# An antibody Fv against a bacterial putative pre-16S rRNA nuclease

Target sequence: MRWLSIDHGTKKIGLAFSDELEILASPFEVWPQEEERTLDRLARLCREEGVQALCVGLPRHKDGAESATAPAARAFGESLAARTGLPLRFVNEHLSSAEAERLLRERGVKPEKRKLLLDAAAAAVILSELLEDRRAKGIAPAELD

Starting Fv: VH: EVQLVQSGAEVKKPGASVKVSCKASGYEHFILFIYWVRQAPGQGLEWIGEIAMMLYKSNFNEKFKSRATLTVDTSTSTAYLELSSLRSEDTAVYYCARNSMRGYWGQGTLVTVSS VL: DIQMTQSPSSLSASVGDRVTITCKASQNIRKNLAWFQQKPGKAPKGLIRSGSTLLSGVPSRFSGSGSGTDFTLTISSLQPEDFATYYCQQGQRGTLTFGQGTKVEIK

Folding the sequences together gives this model.
């Protein structure tokens, strides 16, 4: 399946896509978080790009407890799923910012641009973890778990 | 309007290498993945591999993995397929496609391998 | 490797005919099957994803069905522009595999 992954924030959202084979994940963009307008824009993007499934990161504290911002991420994901009719999965996120920074450095992204793309790279890290877990469990790209 | 423009036809001898280009124009920031497919004359479609343009990560059909290289030049929004150790069986039209094979395809590049 | 076998390899039909093309996978691929149309000298064009989902801009006379190993593409009323070669494609397990194609010719 072609996934859209979202790193939800109060001011910005980071976006990433999978390939159709669920092998590769790529950062896409960082958008302003404008509630209904952002949801409408994402629904249009999903149609235009043939997105088949949604992934939303759930923030966690270092001790593994859900962050106070996790309910907002769930609500956003559920609203988008309702608008698109697409299946939705949540992924617990830990240390995704450090991995996102590493991915951007490896590509040679300049430090100032890395700051602008960090949330999109975090969405790609979240998505890569989901895809790897699905492969490890033997879940086929056309299946839901 | 997004277009994928591929390099022109090539004629090669057995044992040589070929490098086919695929340039995105019009909507370059939407190019995340490039898929490569070939079609020998009178034959069906064969997937070669794919590349994530922002991360330089590739996934290959095992048949081509030892001879194929996928690269990108993000400054020109151009992806490249290089195929080495060419044989007559590599004579085909080579296609690129963006983000999904259900979407936009390049016009194709004929590569002819003959002595 | 998952092999994809199409039937028939070619067929002749008249405008207005109902045409069916089958695709069989060597392993269970669930609904991970797409259909493509290719006209001579042109790049392939997507018709159907996920076994039965019609892509945007594709005429409603095209439909797909099946799951598991057996899939069917149906053209309910063949039109002059439908003369082409049709390919099924699977993407399970990190590789893409096409069927050998079915050529649809006018009778």
């Amino acid at each position: 399946m072609r996934w859209l992954s979202i790193d939800h924030g109060t001011k910005k959202i980071g976006l990433a896509f999978s390939d159709e084979l669920e092998i590769l994940a790529s950062p896409f963009e960082v958008w302003p978080q404008e509630e209904e307008r952002t949801l409408d824009r994402l629904a249009r993007l999903c149609r235009e790009e043939g997105v088949q499934a949604l992934c939303v990161g759930l923030p966690r504290h270092k001790d593994g407890a859900e962050s106070a911002t996790a309910p907002a991420a769930r609500a956003f994901g559920e609203s988008l799923a309702a608008r698109t009719g697409l299946p939705l999965r949540f992924v617990n996120e830990h240390l995704s910012s450090a991995e996102a920074e590493r991915l951007l450095r490896e590509r040679g992204v300049k430090p100032e641009k890395r700051k602008l793309l960090l949330d999109a790279a975090a969405a790609a890290v979240i998505l890569s973890e989901l895809l790897e877990d699905r492969r490890a469990k033997g879940i086929a790209p056309a299946e839901l778990d | 309007e997004v277009q994928l423009v591929q390099s022109g036809a090539e004629v090669k001898k057995p044992g040589a290498s070929v490098k086919v280009s695929c340039k995105a124009s019009g909507y370059e920031h939407f190019i995340l993945f490039i898929y490569w497919v070939r079609q020998a004359p009178g034959q069906g479609l064969e997937w070669i591999g794919e590349i994530a343009m922002m991360l330089y990560k590739s996934n290959f059909n095992e048949k081509f993995k030892s001879r194929a290289t996928l690269t990108v030049d993000t400054s020109t929004s151009t992806a490249y397929l290089e195929l080495s150790s060419l044989r007559s069986e590599d004579t085909a039209v080579y296609y690129c496609a963006r983000n999904s094979m259900r979407g936009y395809w390049g016009q194709g590049t004929l590569v002819t391998v003959s002595s | 490797d998952i092999q994809m076998t199409q039937s028939p390899s070619s067929l002749s039909a008249s405008v207005g005919d109902r045409v069916t093309i089958t695709c069989k996978a060597s392993q269970n691929i669930r609904k991970n099957l797409a259909w493509f149309q290719q006209k001579p000298g042109k790049a392939p064009k997507g018709l159907i994803r996920s076994g039965s989902t019609l892509l945007s801009g594709v005429p409603s006379r095209f439909s797909g069905s099946g799951s598991g190993t057996d899939f069917t593409l149906t053209i309910s009323s063949l039109q002059p522009e439908d003369f082409a070669t049709y390919y099924c494609q699977q993407g399970q397990r990190g590789t893409l595999t096409f069927g050998q194609g079915t050529k649809v010719e006018i009778k």

HC and LC denote the binder's heavy and light chains, each numbered sequentially. Residues without either label belong to the target.

The starting HC lies across strands bearing Phe17 and Phe28 and the loop between them, which includes Asp19, Glu20, Leu21 and Leu24. It also reaches helical Arg107, while the LC meets the C-terminal tail around Ala142 and Glu143.

All structures and binding outcomes here come from computer models, not experiments. Each design is built on and compared with the reference, the best design up to that point.

## CDR-H1 and the strands

The first design combines HC F33Y with LC Q92P and T95M, and its predicted binding is weaker. HC Phe33 packs across Phe17, Leu24 and their neighbors, whereas Tyr hydrogen-bonds to the backbone there but stops packing on Phe17 and Ala25. Neither new LC residue holds a contact, and HC Met54 loses Arg107. The added hydrogen bonds apparently do not cover these losses.

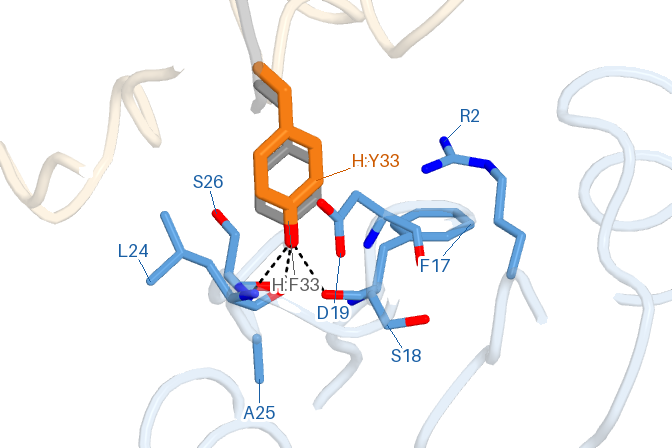
HC F33Y near Phe17, Asp19, Leu24 and Ser26, with the old side chain gray, the new one orange and target residues blue. In every panel, a dashed line is a polar contact in that particular model; the discussion ignores those that don't recur across predictions.

HC L32R with Y35R is computed to be highly unfavorable. HC Arg32 keeps leucine's packing on Phe17 and Phe28 and pairs with Glu49, but sits near the like charge of Arg2. HC Arg35 trades a backbone hydrogen bond to Glu20 for salt bridges to Asp19 and Glu20. Stripping water from these charges may cost more than pairing returns.

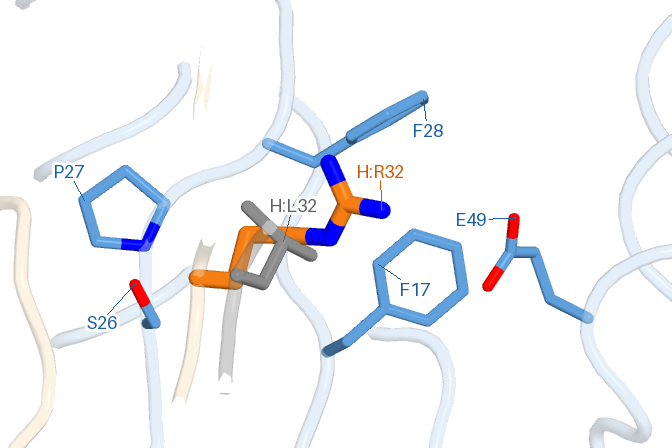
HC L32R beside Phe17, Phe28 and Glu49.

## CDR-L3 and neighboring loops

LC N32F with T95I is predicted to be tolerated, without gain. In CDR-L1, Phe packs on Ala142 just as Asn does, and LC position 95 still only grazes Leu21. The extra hydrophobic surface seems to find little to cover, and the starting design remains the reference.

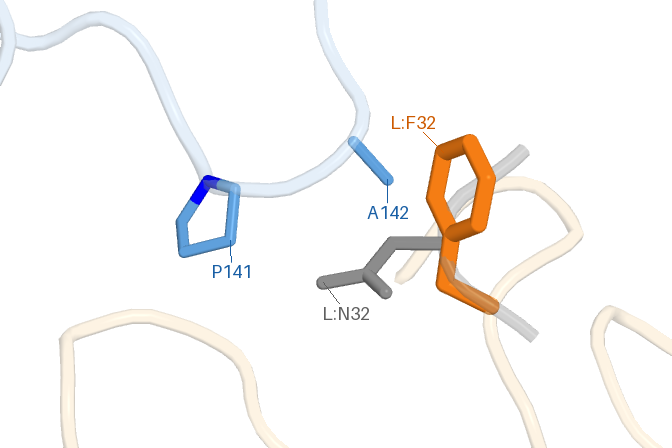
LC N32F next to Pro141 and Ala142.

HC M54L with LC G91S is favored by the calculation and becomes the reference. In CDR-H2, Leu gives up methionine's contacts with Arg107 and only brushes Ser26, Pro27 and Val109. LC Ser91 is as peripheral as glycine. The changed residues' contacts do not explain the gain, though hydrogen bonds appear from HC Arg102 to the Gly50 backbone and from LC Asn32 to that of Ala142.

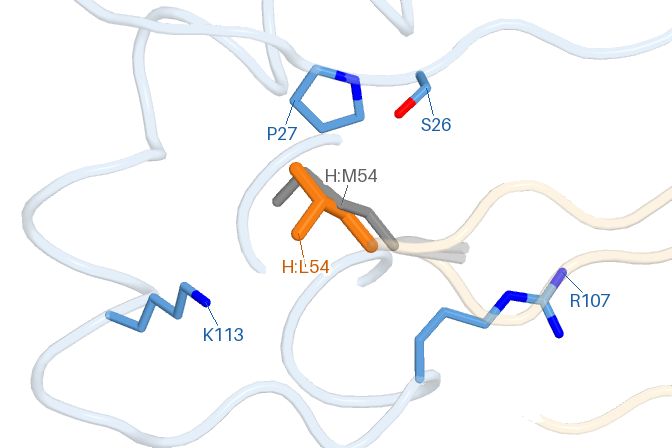
HC M54L among Ser26, Pro27, Arg107 and Lys113.

LC Q92Y with L96Y is predicted to stabilize the complex, and both are carried forward. LC Gln92 hardly reaches the tail, but Tyr packs on Ala142 and hydrogen-bonds to Glu143. LC Tyr96 retains leucine's contact with Leu21 and adds packing and a backbone hydrogen bond at Glu20. A ring tipped with a hydroxyl plausibly suits these partly polar surfaces, although the pose also shifts and some HC hydrogen bonds disappear.

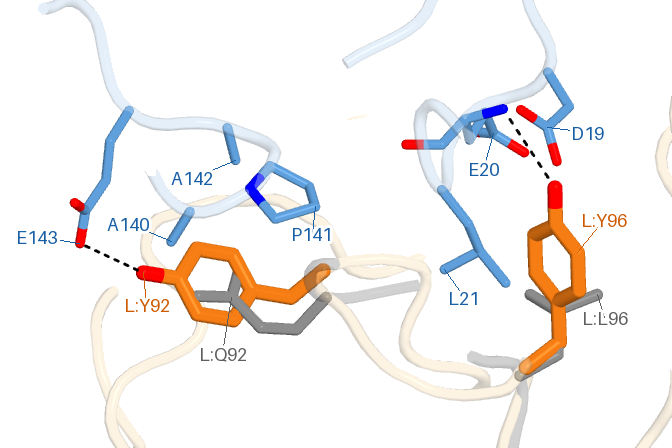
LC Q92Y and L96Y near Glu20, Leu21, Ala142 and Glu143, with the old binder laid onto the new pose.

With LC Y92R and Y96K, predicted binding is much weaker. The new residues form salt bridges to Glu143 and Glu20 respectively, but the rings' packing on Ala142 and Glu20 goes, as does the bridge from HC Arg102 to Glu20. Charge pairing seems a poor substitute for the tyrosines.

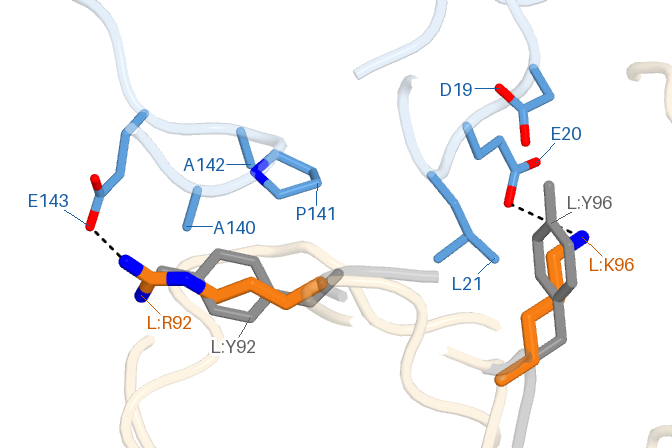
LC Y92R and Y96K near Glu20, Leu21, Ala142 and Glu143.

## Contacts around the Glu20 loop and the tail

HC K57R with R102F is disfavored by the calculation. In CDR-H2, a lightly contacting Lys becomes an Arg close to the positive Arg107. In CDR-H3, Phe escapes the like charge of Arg2 but replaces the Glu20 salt bridge with packing alone. Either electrostatic change could be responsible.

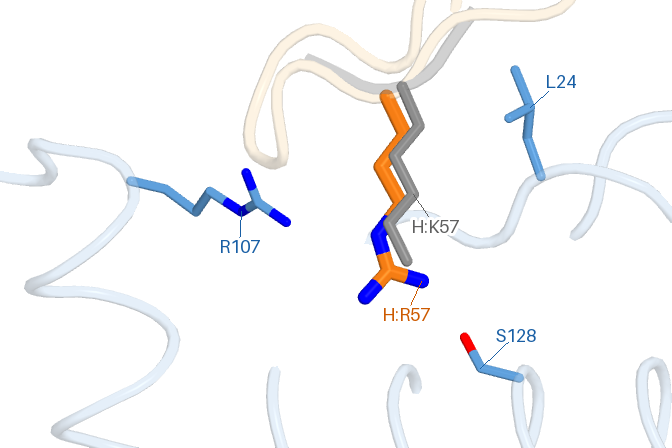
HC K57R near Leu24, Arg107 and Ser128.

HC F30Y with LC S50E and Y96S is computed to be unfavorable. HC Tyr30 packs on Phe28 as Phe does, and LC Glu50 makes fuller contact with Gln52. LC Ser96, however, loses the hold on Glu20 and scarcely reaches Leu21, making this shortened side chain the likeliest cause.

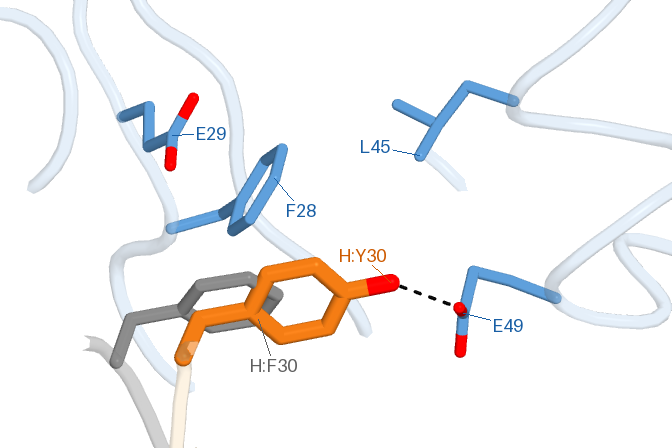
HC F30Y near Phe28, Glu29, Leu45 and Glu49.

LC Y92L with R93P is predicted to destabilize the complex. Leu still packs on Ala142 but cannot hydrogen-bond to Glu143, while Pro loses both arginine's packing on Pro141 and its salt bridge to Glu143. Removing these polar partners of Glu143 together probably loosens the grip on the tail.

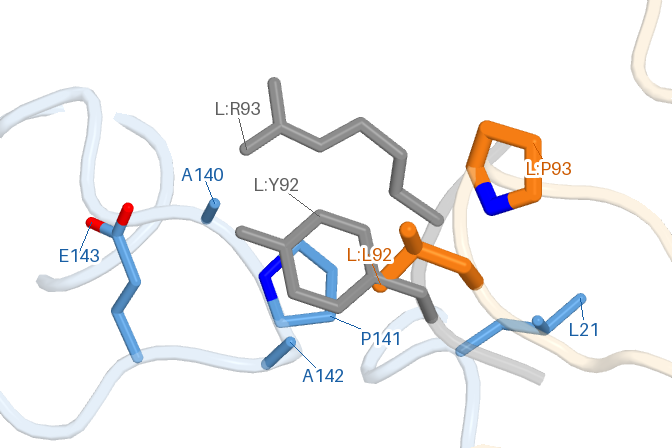
LC Y92L and R93P beside Pro141, Ala142 and Glu143.

HC A52I with R102K is predicted to be severely damaging. In the reference, HC Ala52 lies lightly against Leu24 and Ala25, and HC Arg102 pairs with Glu20. The variant cannot be placed reliably, so any explanation is tentative: Ile may be too bulky, or Lys may fail to reproduce arginine's geometry.

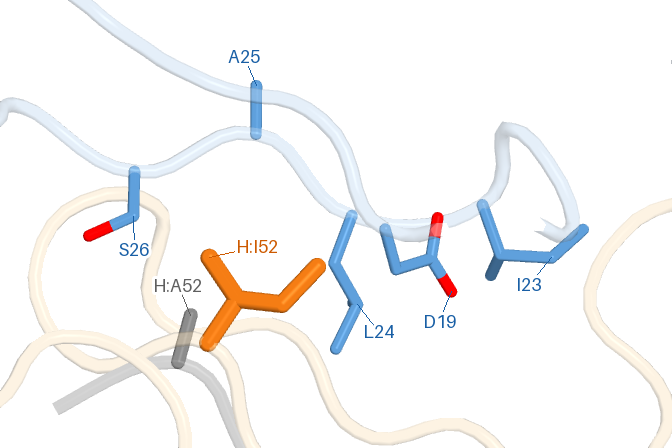
HC A52I near Leu24 and Ala25, with the variant laid onto the earlier design's pose.

## CDR-H1, CDR-H2 and the adjoining surfaces

HC L32T, F33I and L55F are together predicted to be advantageous and enter the reference. The smaller CDR-H1 residues release Phe17, with Thr staying on Phe28 and Ile on Asp19, Leu24 and Ser26. HC Leu55 contacts Pro27 and Arg107, whereas Phe reaches Ala25 and a largely nonpolar helical patch of Leu103, Ala124, Val125 and Ser128. That burial is a plausible source of the gain, but HC Asn99 also adds contacts with Arg2, Phe28 and Glu49, and no change is tested alone.

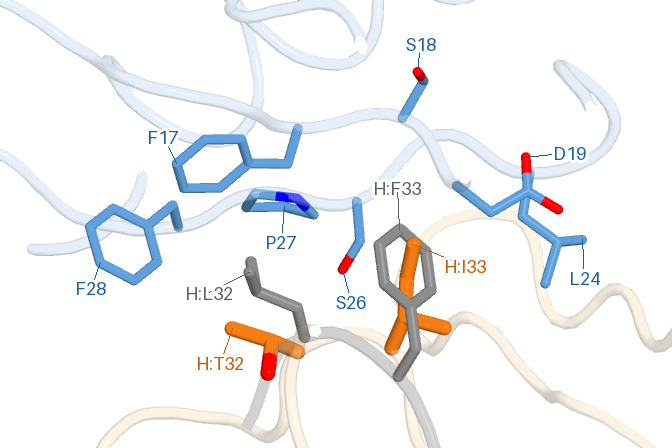
HC F33I and L32T near Phe17, Leu24, Ser26 and Phe28.

For HC F30L with I31F, predicted binding is stronger, and the pair is kept. HC Leu30 gives up phenylalanine's packing on Pro27 and Leu117. HC position 31, previously just skimming Ser26, now bonds to it through the backbone and packs on Pro27, Leu104, Val109 and Leu117. The ring appears better placed one position along, and HC Tyr27 also gains Val109 and Lys113.

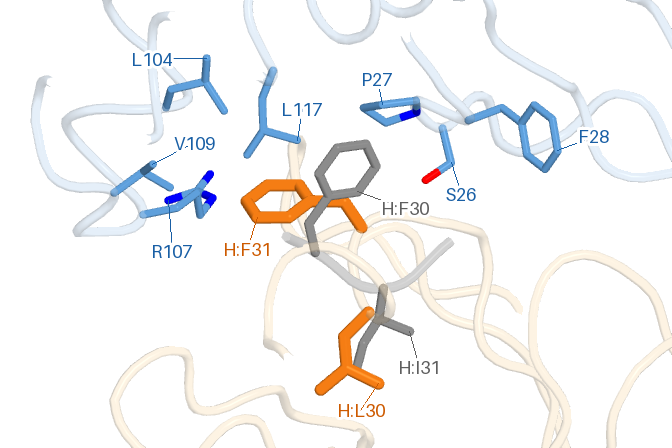
HC I31F and F30L near Pro27, Leu104, Val109 and Leu117.

HC L54V with LC L54N is disfavored by the calculation. HC Leu54 by now packs on Pro27, Leu103, Leu104 and Ala121, with a backbone hydrogen bond to Arg107. Val keeps only Pro27, and HC Phe31 loses packing too. Since LC position 54 has little contact either way, the shorter HC side chain is the probable cause.

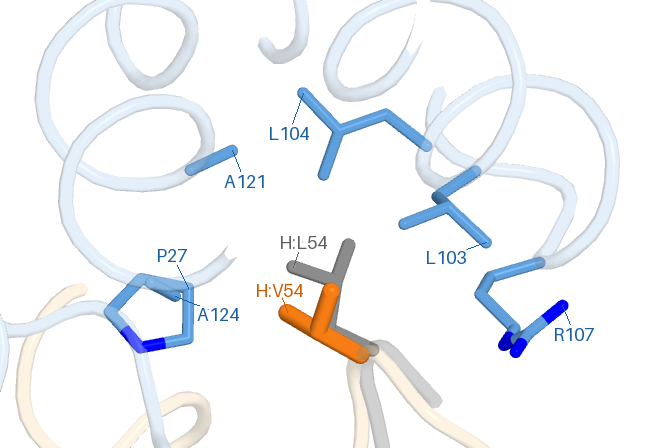
HC L54V near Pro27, Leu103, Leu104 and Ala121.

HC M53A and N99G with LC L55K leave predicted binding about the same and are not kept. Both HC positions shed their side-chain contacts, Met with Arg107 and Asn with Arg2, Phe17, Phe28 and Glu49. Their backbone hydrogen bonds to Arg107 and Arg2 survive, which may explain the tolerance. LC position 55 loses only a glancing contact with Glu48.

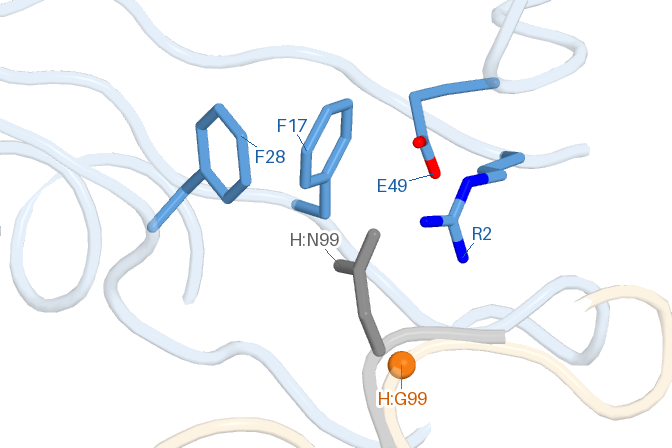
HC N99G near Arg2, Phe17, Phe28 and Glu49.

HC I33V with LC R49G is computed to be neutral, so the reference stands. Val packs on less than Ile but keeps Leu24 and the backbone hydrogen bond to Ser26. In the LC framework, Gly drops arginine's contacts with Arg47 and Gly50, suggesting that these add little overall.

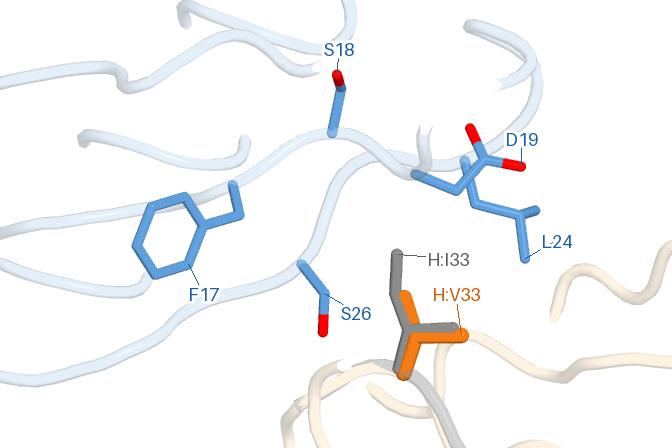
HC I33V near Asp19, Leu24 and Ser26.

## What the target wants from a binder

The best design carries HC F30L, I31F, L32T, F33I, M54L and L55F with LC G91S, Q92Y and L96Y. Its modeled interface is confident, and its predicted binding is far stronger than the starting design's.

Final Fv: VH: EVQLVQSGAEVKKPGASVKVSCKASGYEHLFTIIYWVRQAPGQGLEWIGEIAMLFYKSNFNEKFKSRATLTVDTSTSTAYLELSSLRSEDTAVYYCARNSMRGYWGQGTLVTVSS VL: DIQMTQSPSSLSASVGDRVTITCKASQNIRKNLAWFQQKPGKAPKGLIRSGSTLLSGVPSRFSGSGSGTDFTLTISSLQPEDFATYYCQQSYRGTYTFGQGTKVEIK

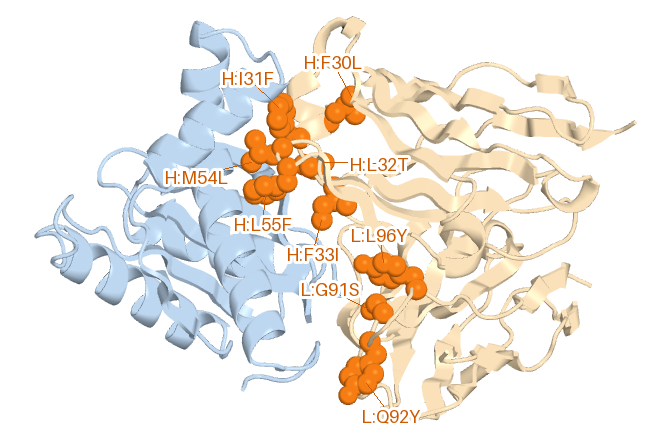
The final complex, with the target pale blue, the binder pale orange and side chains that differ from the start as orange spheres.

The predictions favor hydrophobic side chains long enough to cover Pro27 and the helical surface formed by Leu103, Leu104, Leu117 and Val125: Phe at HC 31 and 55, and Leu at HC 54. Along the strands, Thr suffices at HC 32, and Ile or Val at HC 33. The acidic loops are best served by Tyr at LC 96 and Arg at HC 102 for Glu20, and by Tyr at LC 92 and Arg at LC 93 for the tail. Side chains at HC 53, HC 99 and LC 49 appear dispensable.

The calculations disfavor designs that put Arg at HC 32 and 35, swap the LC tyrosines for charged or smaller residues, shorten HC 54 or enlarge HC 52. Because changes always come in groups, these position-level preferences remain inferences.